# Nanobody variants against an Enterococcus GNAT family protein

Target, a GNAT family protein from Enterococcus: MNISLRKATIDDSPLIQKWWQDGKVMAAVGFPQGLAVSIEEVQQSLHYYEEVSGEFLLIIDEKGHPIGEFAYKPIEAKGATFDIKIGELSRQRQGYGKAALEKGMQRIAAQNRFNRIEITVNSTNEPALKLYEKVGFKQSGFLKDHWVNQVGERCSTVVMVYELADADNGLNKSN

Starting nanobody, numbered sequentially along the chain: QVQLQESGGGLVQPGGSLRLSCAASGTGSRVDTMGWYRQAPGKERELVASISNGVFKIYAESVEGRFTISRDNVKNTLYLQMNSLKPEDTAMYYCRDLRRGSWGQGTQVTVSS

Backbone model:
């Protein structure tokens, strides 16, 4: 699977809006009915990633078509977090998600700014949990019933971490 | 560590409006995944609304169409615009950092005729 990542621009906003409005795309992140989001609100989200020194990237297939998104941003204590989705439903469950995940993690690591990648996954999302474990994430926490999704269901969250080289450059072993 | 301070509560008549604010402060990071919860006497805290990445909004069914959550990224401040208030909206309202699980101290909203 040969995909690439490119930075989203405001010209991509209608495509991103389409994905975020689609409940089949958004169900796994708590929005089974999709988001009622405007073009302007999508553009504000793209700008936000720039403001916080993250990146909002599109997943591009071998033919140059955008099929999904991978967006990462800094979190506290030199961590990074990301969100990933395959927005084109016809492209789901074909290995694009794993390929994009691996490329996105490499891009985060290449920043040389982060000591870990920390993500949250709905506890009922077994396919995502298995995928993250396979690529090297380890469970670091569990938050029982701590949030509520769009349709009022109580949700639990698995916290998973992938350790990166320390910001001190992992060559200093005395620490 | 993030400190959360709510304001804007008060006494209003049914049908009135209030705007709650939650200022986030402290060292270390911006708070971008936040929510409003409320607790009426004798009840558990319940989600009112949440927002992540400035645009991913969730509302409790009981407030949808009447309440609007928003966030000012420059001020690092969460808002809840509450319109068409009902006596059933009477509660202590809490701001929450959903990433860390931190709570504010709360602001009282009382809707009484």
């Amino acid at each position: 699977m040969n995909i690439s990542l490119r930075k989203a621009t405001i010209d991509d906003s209608p495509l991103i809006q389409k994905w975020w409005q689609d409940g089949k795309v958004m169900a796994a992140v708590g929005f089974p009915q999709g988001l009622a989001v405007s073009i302007e609100e999508v553009q504000q989200s793209l700008h936000y990633y720039e403001e916080v020194s993250g990146e909002f990237l599109l997943i591009i297939d071998e033919k140059g078509h955008p099929i999904g998104e991978f967006a990462y941003k800094p979190i506290e204590a030199k961590g990074a977090t990301f969100d990933i989705k395959i927005g084109e439903l016809s492209r789901q469950r074909q290995g694009y998600g794993k390929a994009a995940l691996e490329k996105g993690m490499q891009r985060i690591a290449a920043q040389n700014r982060f000591n870990r990648i920390e993500i949250t996954v709905n506890s009922t999302n077994e396919p995502a949990l298995k995928l993250y474990e396979k690529v090297g994430f380890k469970q670091s926490g569990f938050l029982k019933d701590h949030w509520v999704n769009q349709v009022g269901e109580r949700c639990s969250t698995v916290v998973m971490v992938y350790e990166l080289a320390d910001a001190d450059n992992g060559l200093n072993k005395s620490n | 560590q993030v400190q959360l301070q709510e304001s804007g509560g008060g006494l209003v008549q049914p049908g009135g409006s209030l705007r709650l604010s939650c200022a986030a402060s402290g060292t270390g990071s911006r708070v971008d995944t936040m929510g409003w919860y409320r607790q009426a006497p004798g009840k558990e805290r319940e989600l009112v609304a949440s927002i992540s990445n400035g645009v991913f909004k969730i509302y409790a069914e009981s407030v949808e169409g009447r309440f609007t959550i928003s966030r000012d990224n420059v001020k690092n401040t969460l808002y809840l615009q509450m319109n068409s208030l009902k006596p059933e909206d009477t509660a202590m309202y809490y701001c929450r950092d959903l990433r860390r699980g931190s709570w504010g101290q709360g602001t009282q909203v009382t809707v009484s005729s």

Nothing was tested at the bench: all structures and effects on binding are computed predictions.

## L98I

The L98I variant was predicted to bind about as well as the starting design, which remained the template for further mutations. In CDR3, Leu98 only grazed the target's His146, and isoleucine made similarly faint contact with His146 and Trp147.

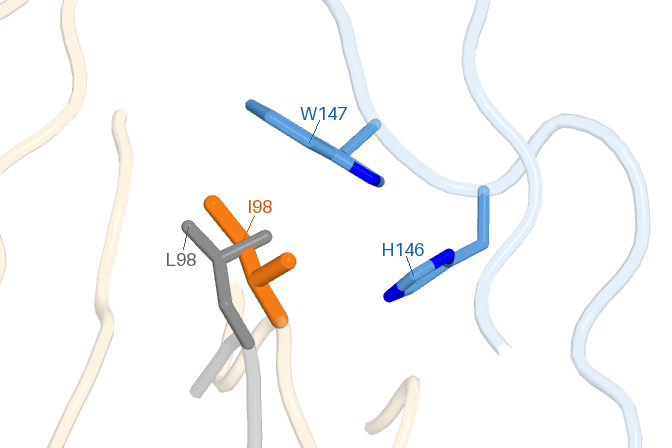
L98I near His146 and Trp147, with the old side chain in gray, the new one in orange and target residues in blue. In every panel, a dashed line is a polar contact in that particular model; some don't hold up in repeat predictions, and the text doesn't count them.

## D32V+I58L

Between D32V+I58L and the template, predicted binding favored the template. Asp32 in CDR1 had formed a salt bridge with the target's Lys73 and a hydrogen bond to Tyr48, whereas valine merely rested against Lys73. In CDR2, Leu58 kept isoleucine's contacts with the target's Phe31 and Gln150 but lost Trp147 and Asn149. Either mutation could have been responsible.

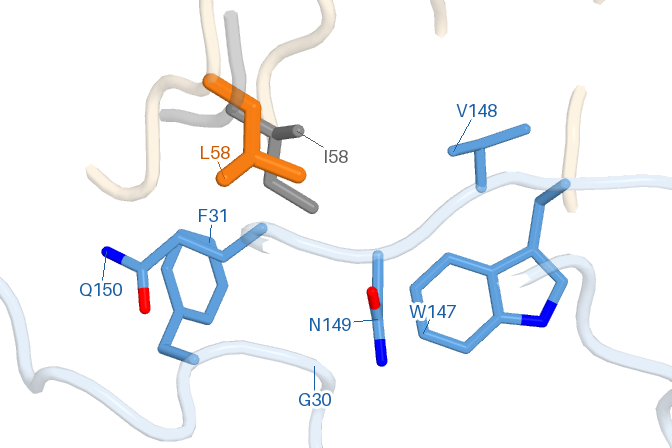
I58L beside the target's Phe31, Trp147, Asn149 and Gln150.

## S52R

The predicted effect of S52R on binding was positive, and this variant became the template. Ser52 in CDR2 had no lasting contact, while the longer, positively charged arginine formed a salt bridge with the target's Asp83.

CDR3 may also have contributed. Leu98 gained a backbone hydrogen bond to the target's His146, and Arg100 gained a salt bridge with Glu118, although it also came near the like-charged Arg116.

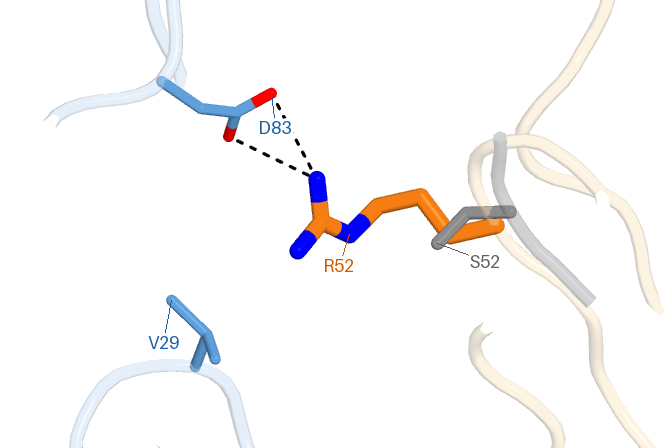
S52R with the target's Val29 and Asp83.

## I58L

The I58L variant was expected to bind about as well as the template and was not kept. Leucine retained contact with the target's Phe31, Asn149 and Gln150 and added Trp147. This patch apparently accepted either branching pattern in an aliphatic side chain of this size.

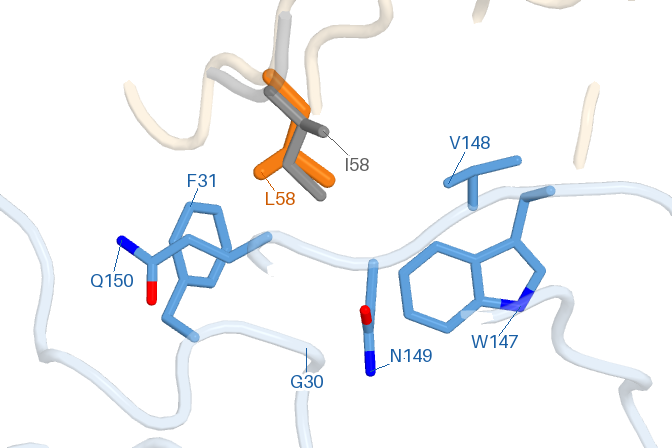
I58L among the target's Phe31, Trp147, Asn149 and Gln150.

## D32V

Against D32V, the template had the advantage in predicted binding. Valine could not replace Asp32's salt bridge with the target's Lys73 and made no stable contact of its own. This suggested that the charge pair mattered, and that D32V accounted for the earlier setback with D32V+I58L.

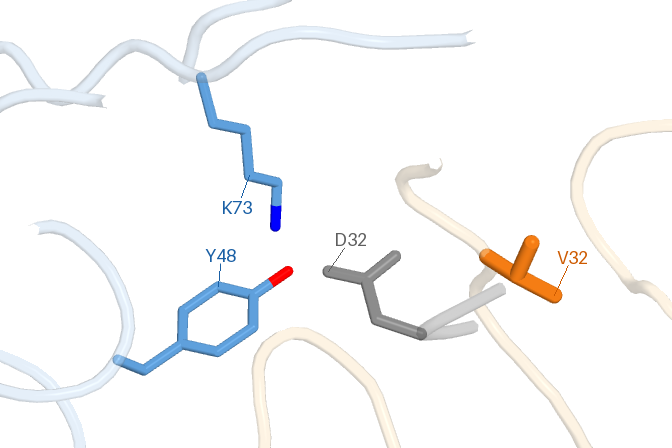
D32V near the target's Tyr48 and Lys73.

## S29L+R100W

The modelled effect of S29L+R100W on binding was negative. In CDR1, leucine lost Ser29's faint contact with the target's Glu76. Trp100 lay against the target's Glu118, escaping arginine's closeness to Arg116 but giving up its salt bridges with Glu76 and Glu118.

Elsewhere, the binder's Arg52 lost its bridge to the target's Asp83, and framework Arg71 met the target's Tyr48. The lost charge pairs were a plausible cause, but neither mutation was tested alone.

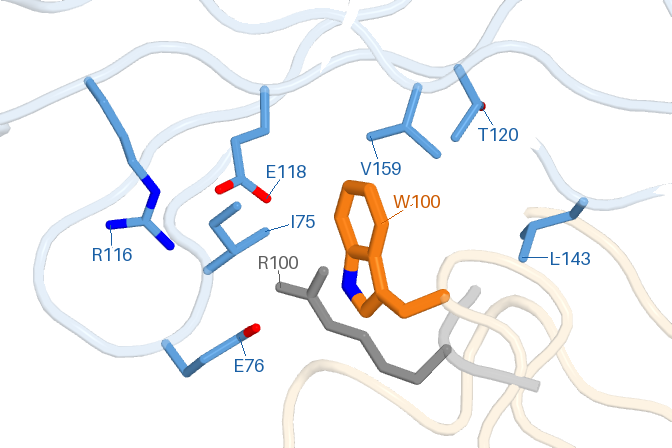
R100W with the target's Glu76, Arg116 and Glu118.

## S29G

The S29G variant was predicted to match the template in binding and was not adopted. Glycine removed only a marginal contact with the target's Glu76, so the serine side chain seemed to contribute little.

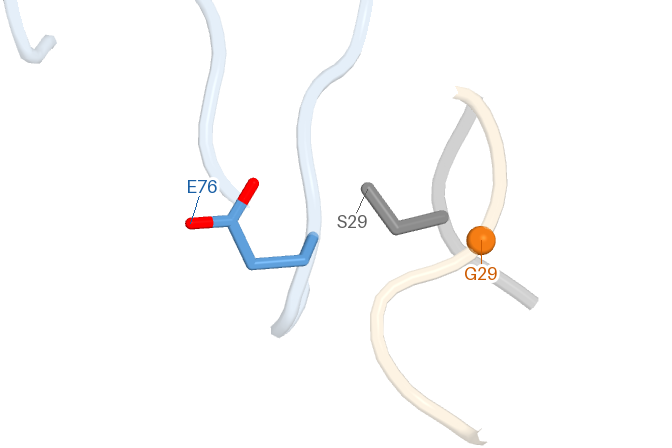
S29G near the target's Glu76.

## V55L+R99I

Set against V55L+R99I, the template held a large advantage in predicted binding. Val55 in CDR2 had sat against the target's Trp20 and Glu41, while Arg99 in CDR3 had lain along Ile75 and bridged to Glu76 and Glu118. The variant could not be placed reliably on the target, so its contacts were unknown. Lost charge at 99, crowding at 55, or both might have been the cause.

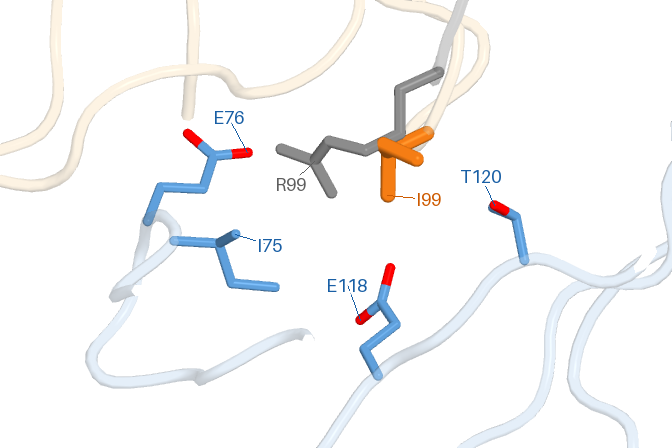
R99I with the target's Ile75, Glu76, Glu118 and Thr120.

## R99K

R99K had a negative effect on computed binding. Lysine kept the salt bridge with the target's Glu118 but lost Glu76 and Ile75. The neighboring binder residue Arg100 also lost its bridge to Glu118, while moving clear of the target's Arg116. Positive charge alone appeared insufficient, perhaps because arginine's longer reach and broad guanidinium group were needed to span both glutamates.

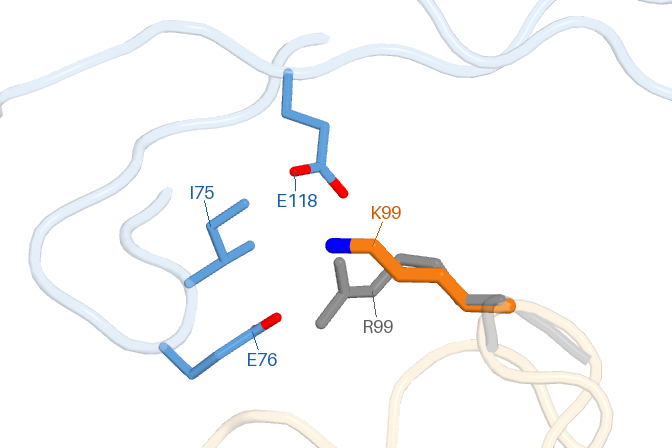
R99K beside the target's Ile75, Glu76 and Glu118.

## R52Y

The R52Y variant was predicted to bind far worse than the template. Tyrosine touched the target's Lys73 and Asp83 and replaced the Asp83 salt bridge with a hydrogen bond, but the nanobody shifted. Its Arg30, Leu47 and Asn53 lost contact with the target's Val52, Val148 and Lys73, respectively. The rigid ring probably fitted poorly where a small serine or a flexible arginine had been accommodated.

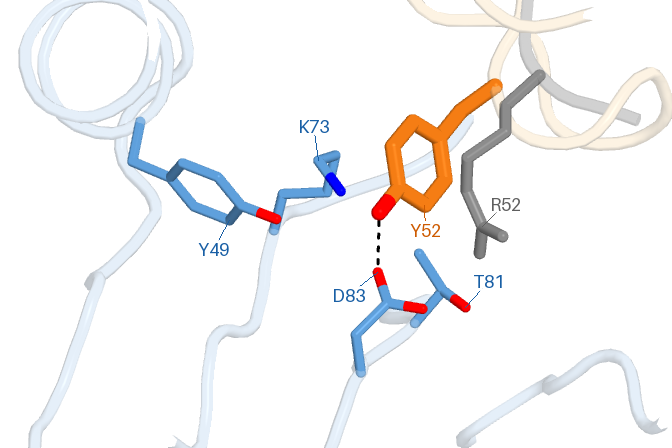
R52Y near the target's Lys73 and Asp83, with the old binder superimposed on the new pose.

## I58W

In predicted binding, the template came out far ahead of I58W. Ile58 had nestled against the target's Phe31, Asn149 and Gln150, but tryptophan left no trustworthy model of the complex. Since leucine had been tolerated, the indole ring was probably too bulky.

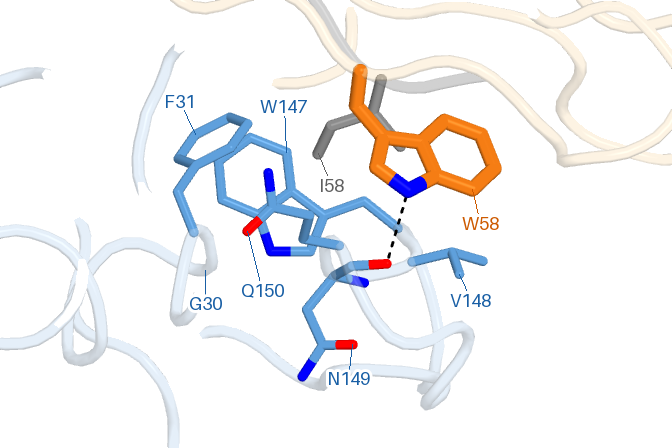
I58W with the target's Phe31, Trp147, Asn149 and Gln150.

## S29F+T33A

The computed effect of S29F+T33A on binding was positive, and both CDR1 mutations were carried into the template. Phe29, like serine, only brushed the target's Glu76, and neither threonine nor alanine at 33 made a lasting contact.

The binder's Arg71 gained contact with the target's Tyr48, while its Arg52 lost the bridge to Asp83. Both shifts had also accompanied S29L+R100W, so the contacts did not explain the gain, and neither mutation could be credited alone.

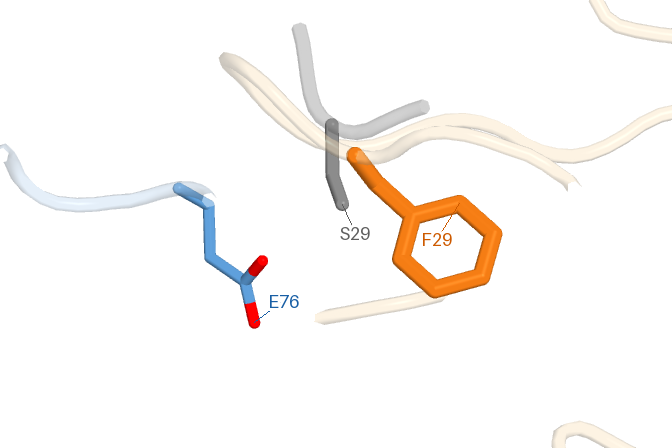
S29F near the target's Glu76.

## G54A+L98I

The G54A+L98I variant was expected to bind about as well as the template and was set aside. In CDR2, Ala54 reached the target's Tyr48, which glycine had not. Ile98 lost leucine's backbone hydrogen bond to the target's His146 and only skimmed His146 and Trp147.

The binder's Arg52 regained its bridge to the target's Asp83, and its Asn53 hydrogen-bonded to Tyr49. However, the binder's Tyr37 lost a hydrogen bond to the His146 backbone, its Arg96 stopped packing against His146, and its Arg71 left Tyr48. These gains and losses may have cancelled.

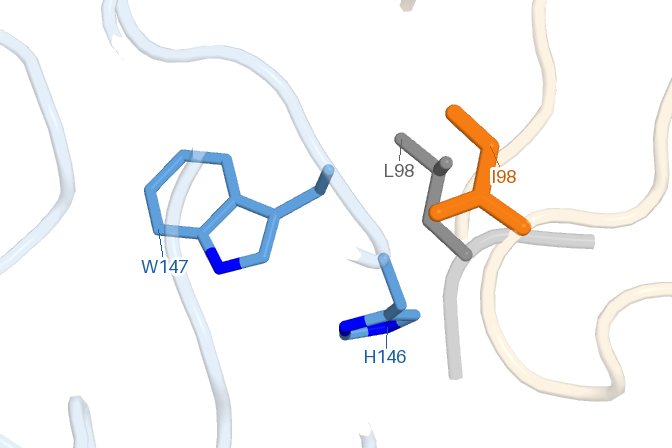
L98I beside the target's His146 and Trp147.

## D32F+R100A

Predicted binding strongly favored the template over D32F+R100A. Phe32 traded the salt bridge with the target's Lys73 for contact with Ile75. Ala100 lost arginine's bridge to the target's Glu76, along with its closeness to Arg116, and made no stable contact. The binder's Val55 picked up the target's Ser45, but the added packing apparently could not replace the charge pairs. Each mutation's share was unresolved.

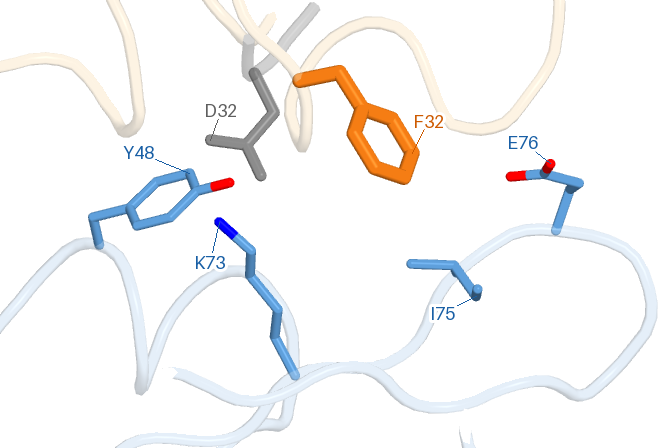
D32F with the target's Tyr48, Lys73, Ile75 and Glu76.

## G54A

The predicted effect of G54A on binding was neutral, and the template kept glycine. The new methyl group touched the target's Tyr48, and the binder's Asp32 and Asn53 gained hydrogen bonds to Tyr48 and Tyr49, respectively. It was unclear why these additions brought no benefit.

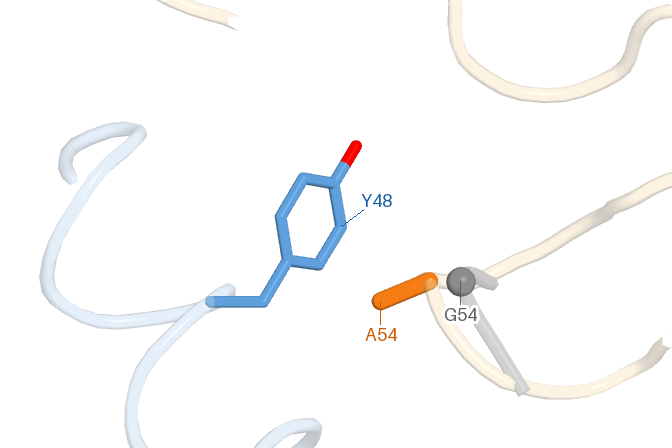
G54A beside the target's Tyr48.

## F56V+G101I

The F56V+G101I variant was predicted to bind far worse, and no dependable binding orientation emerged. Phe56 in CDR2 had occupied a hydrophobic patch formed by the target's Trp20, Met26, Phe31 and Leu35, while Gly101 in CDR3 had lightly touched Leu143. Valine may have been too small for the patch, or isoleucine may have distorted CDR3.

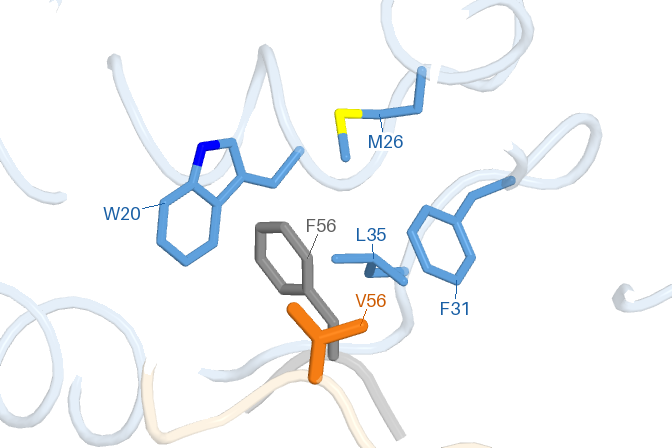
F56V with the target's Trp20, Met26, Phe31 and Leu35.

## Final design

The best design carried S29F+T33A+S52R. It was predicted to bind far better than the starting nanobody, with moderate confidence in the modelled interface.

Final sequence: QVQLQESGGGLVQPGGSLRLSCAASGTGFRVDAMGWYRQAPGKERELVASIRNGVFKIYAESVEGRFTISRDNVKNTLYLQMNSLKPEDTAMYYCRDLRRGSWGQGTQVTVSS

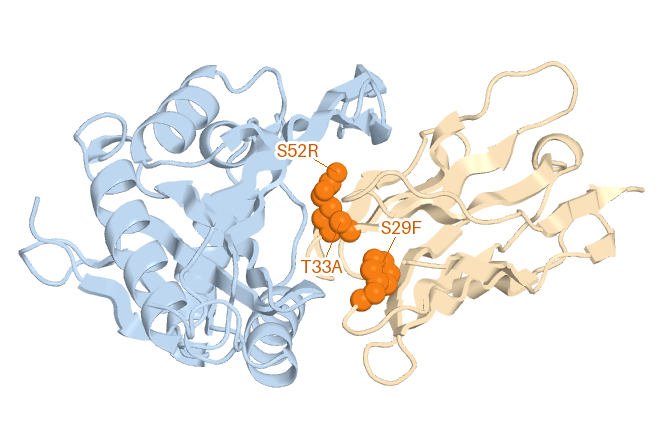
The final complex, with the target in pale blue, the binder in pale orange and the side chains that differ from the start as orange spheres.

## What the predictions favored

The predictions favored charge pairs around one part of the target: binder Asp32 opposite Lys73, and binder Arg99, rather than lysine, across Glu76 and Glu118. The binder's Arg100 also paired with Glu76, though it was never mutated alone. Arginine was preferred at 52, even though its bridge to the target's Asp83 was absent from the final model. Phe29 and Ala33 were favored together, for unclear reasons.

The nonpolar contacts centered on CDR2. The aromatic Phe56, also never mutated alone, covered the target's Trp20, Met26, Phe31 and Leu35, and position 58 suited isoleucine or leucine beside Phe31. The binder's Tyr37, Arg96 and Leu98 supplied hydrogen bonds around the target's His146, and framework Glu44 paired with the target's Arg154, though of these only Leu98 was varied.

The predictions argued against replacing the charged residues with hydrophobic ones, and against tyrosine at 52 or tryptophan at 58. Extra contacts alone, as with G54A, did not ensure better predicted binding.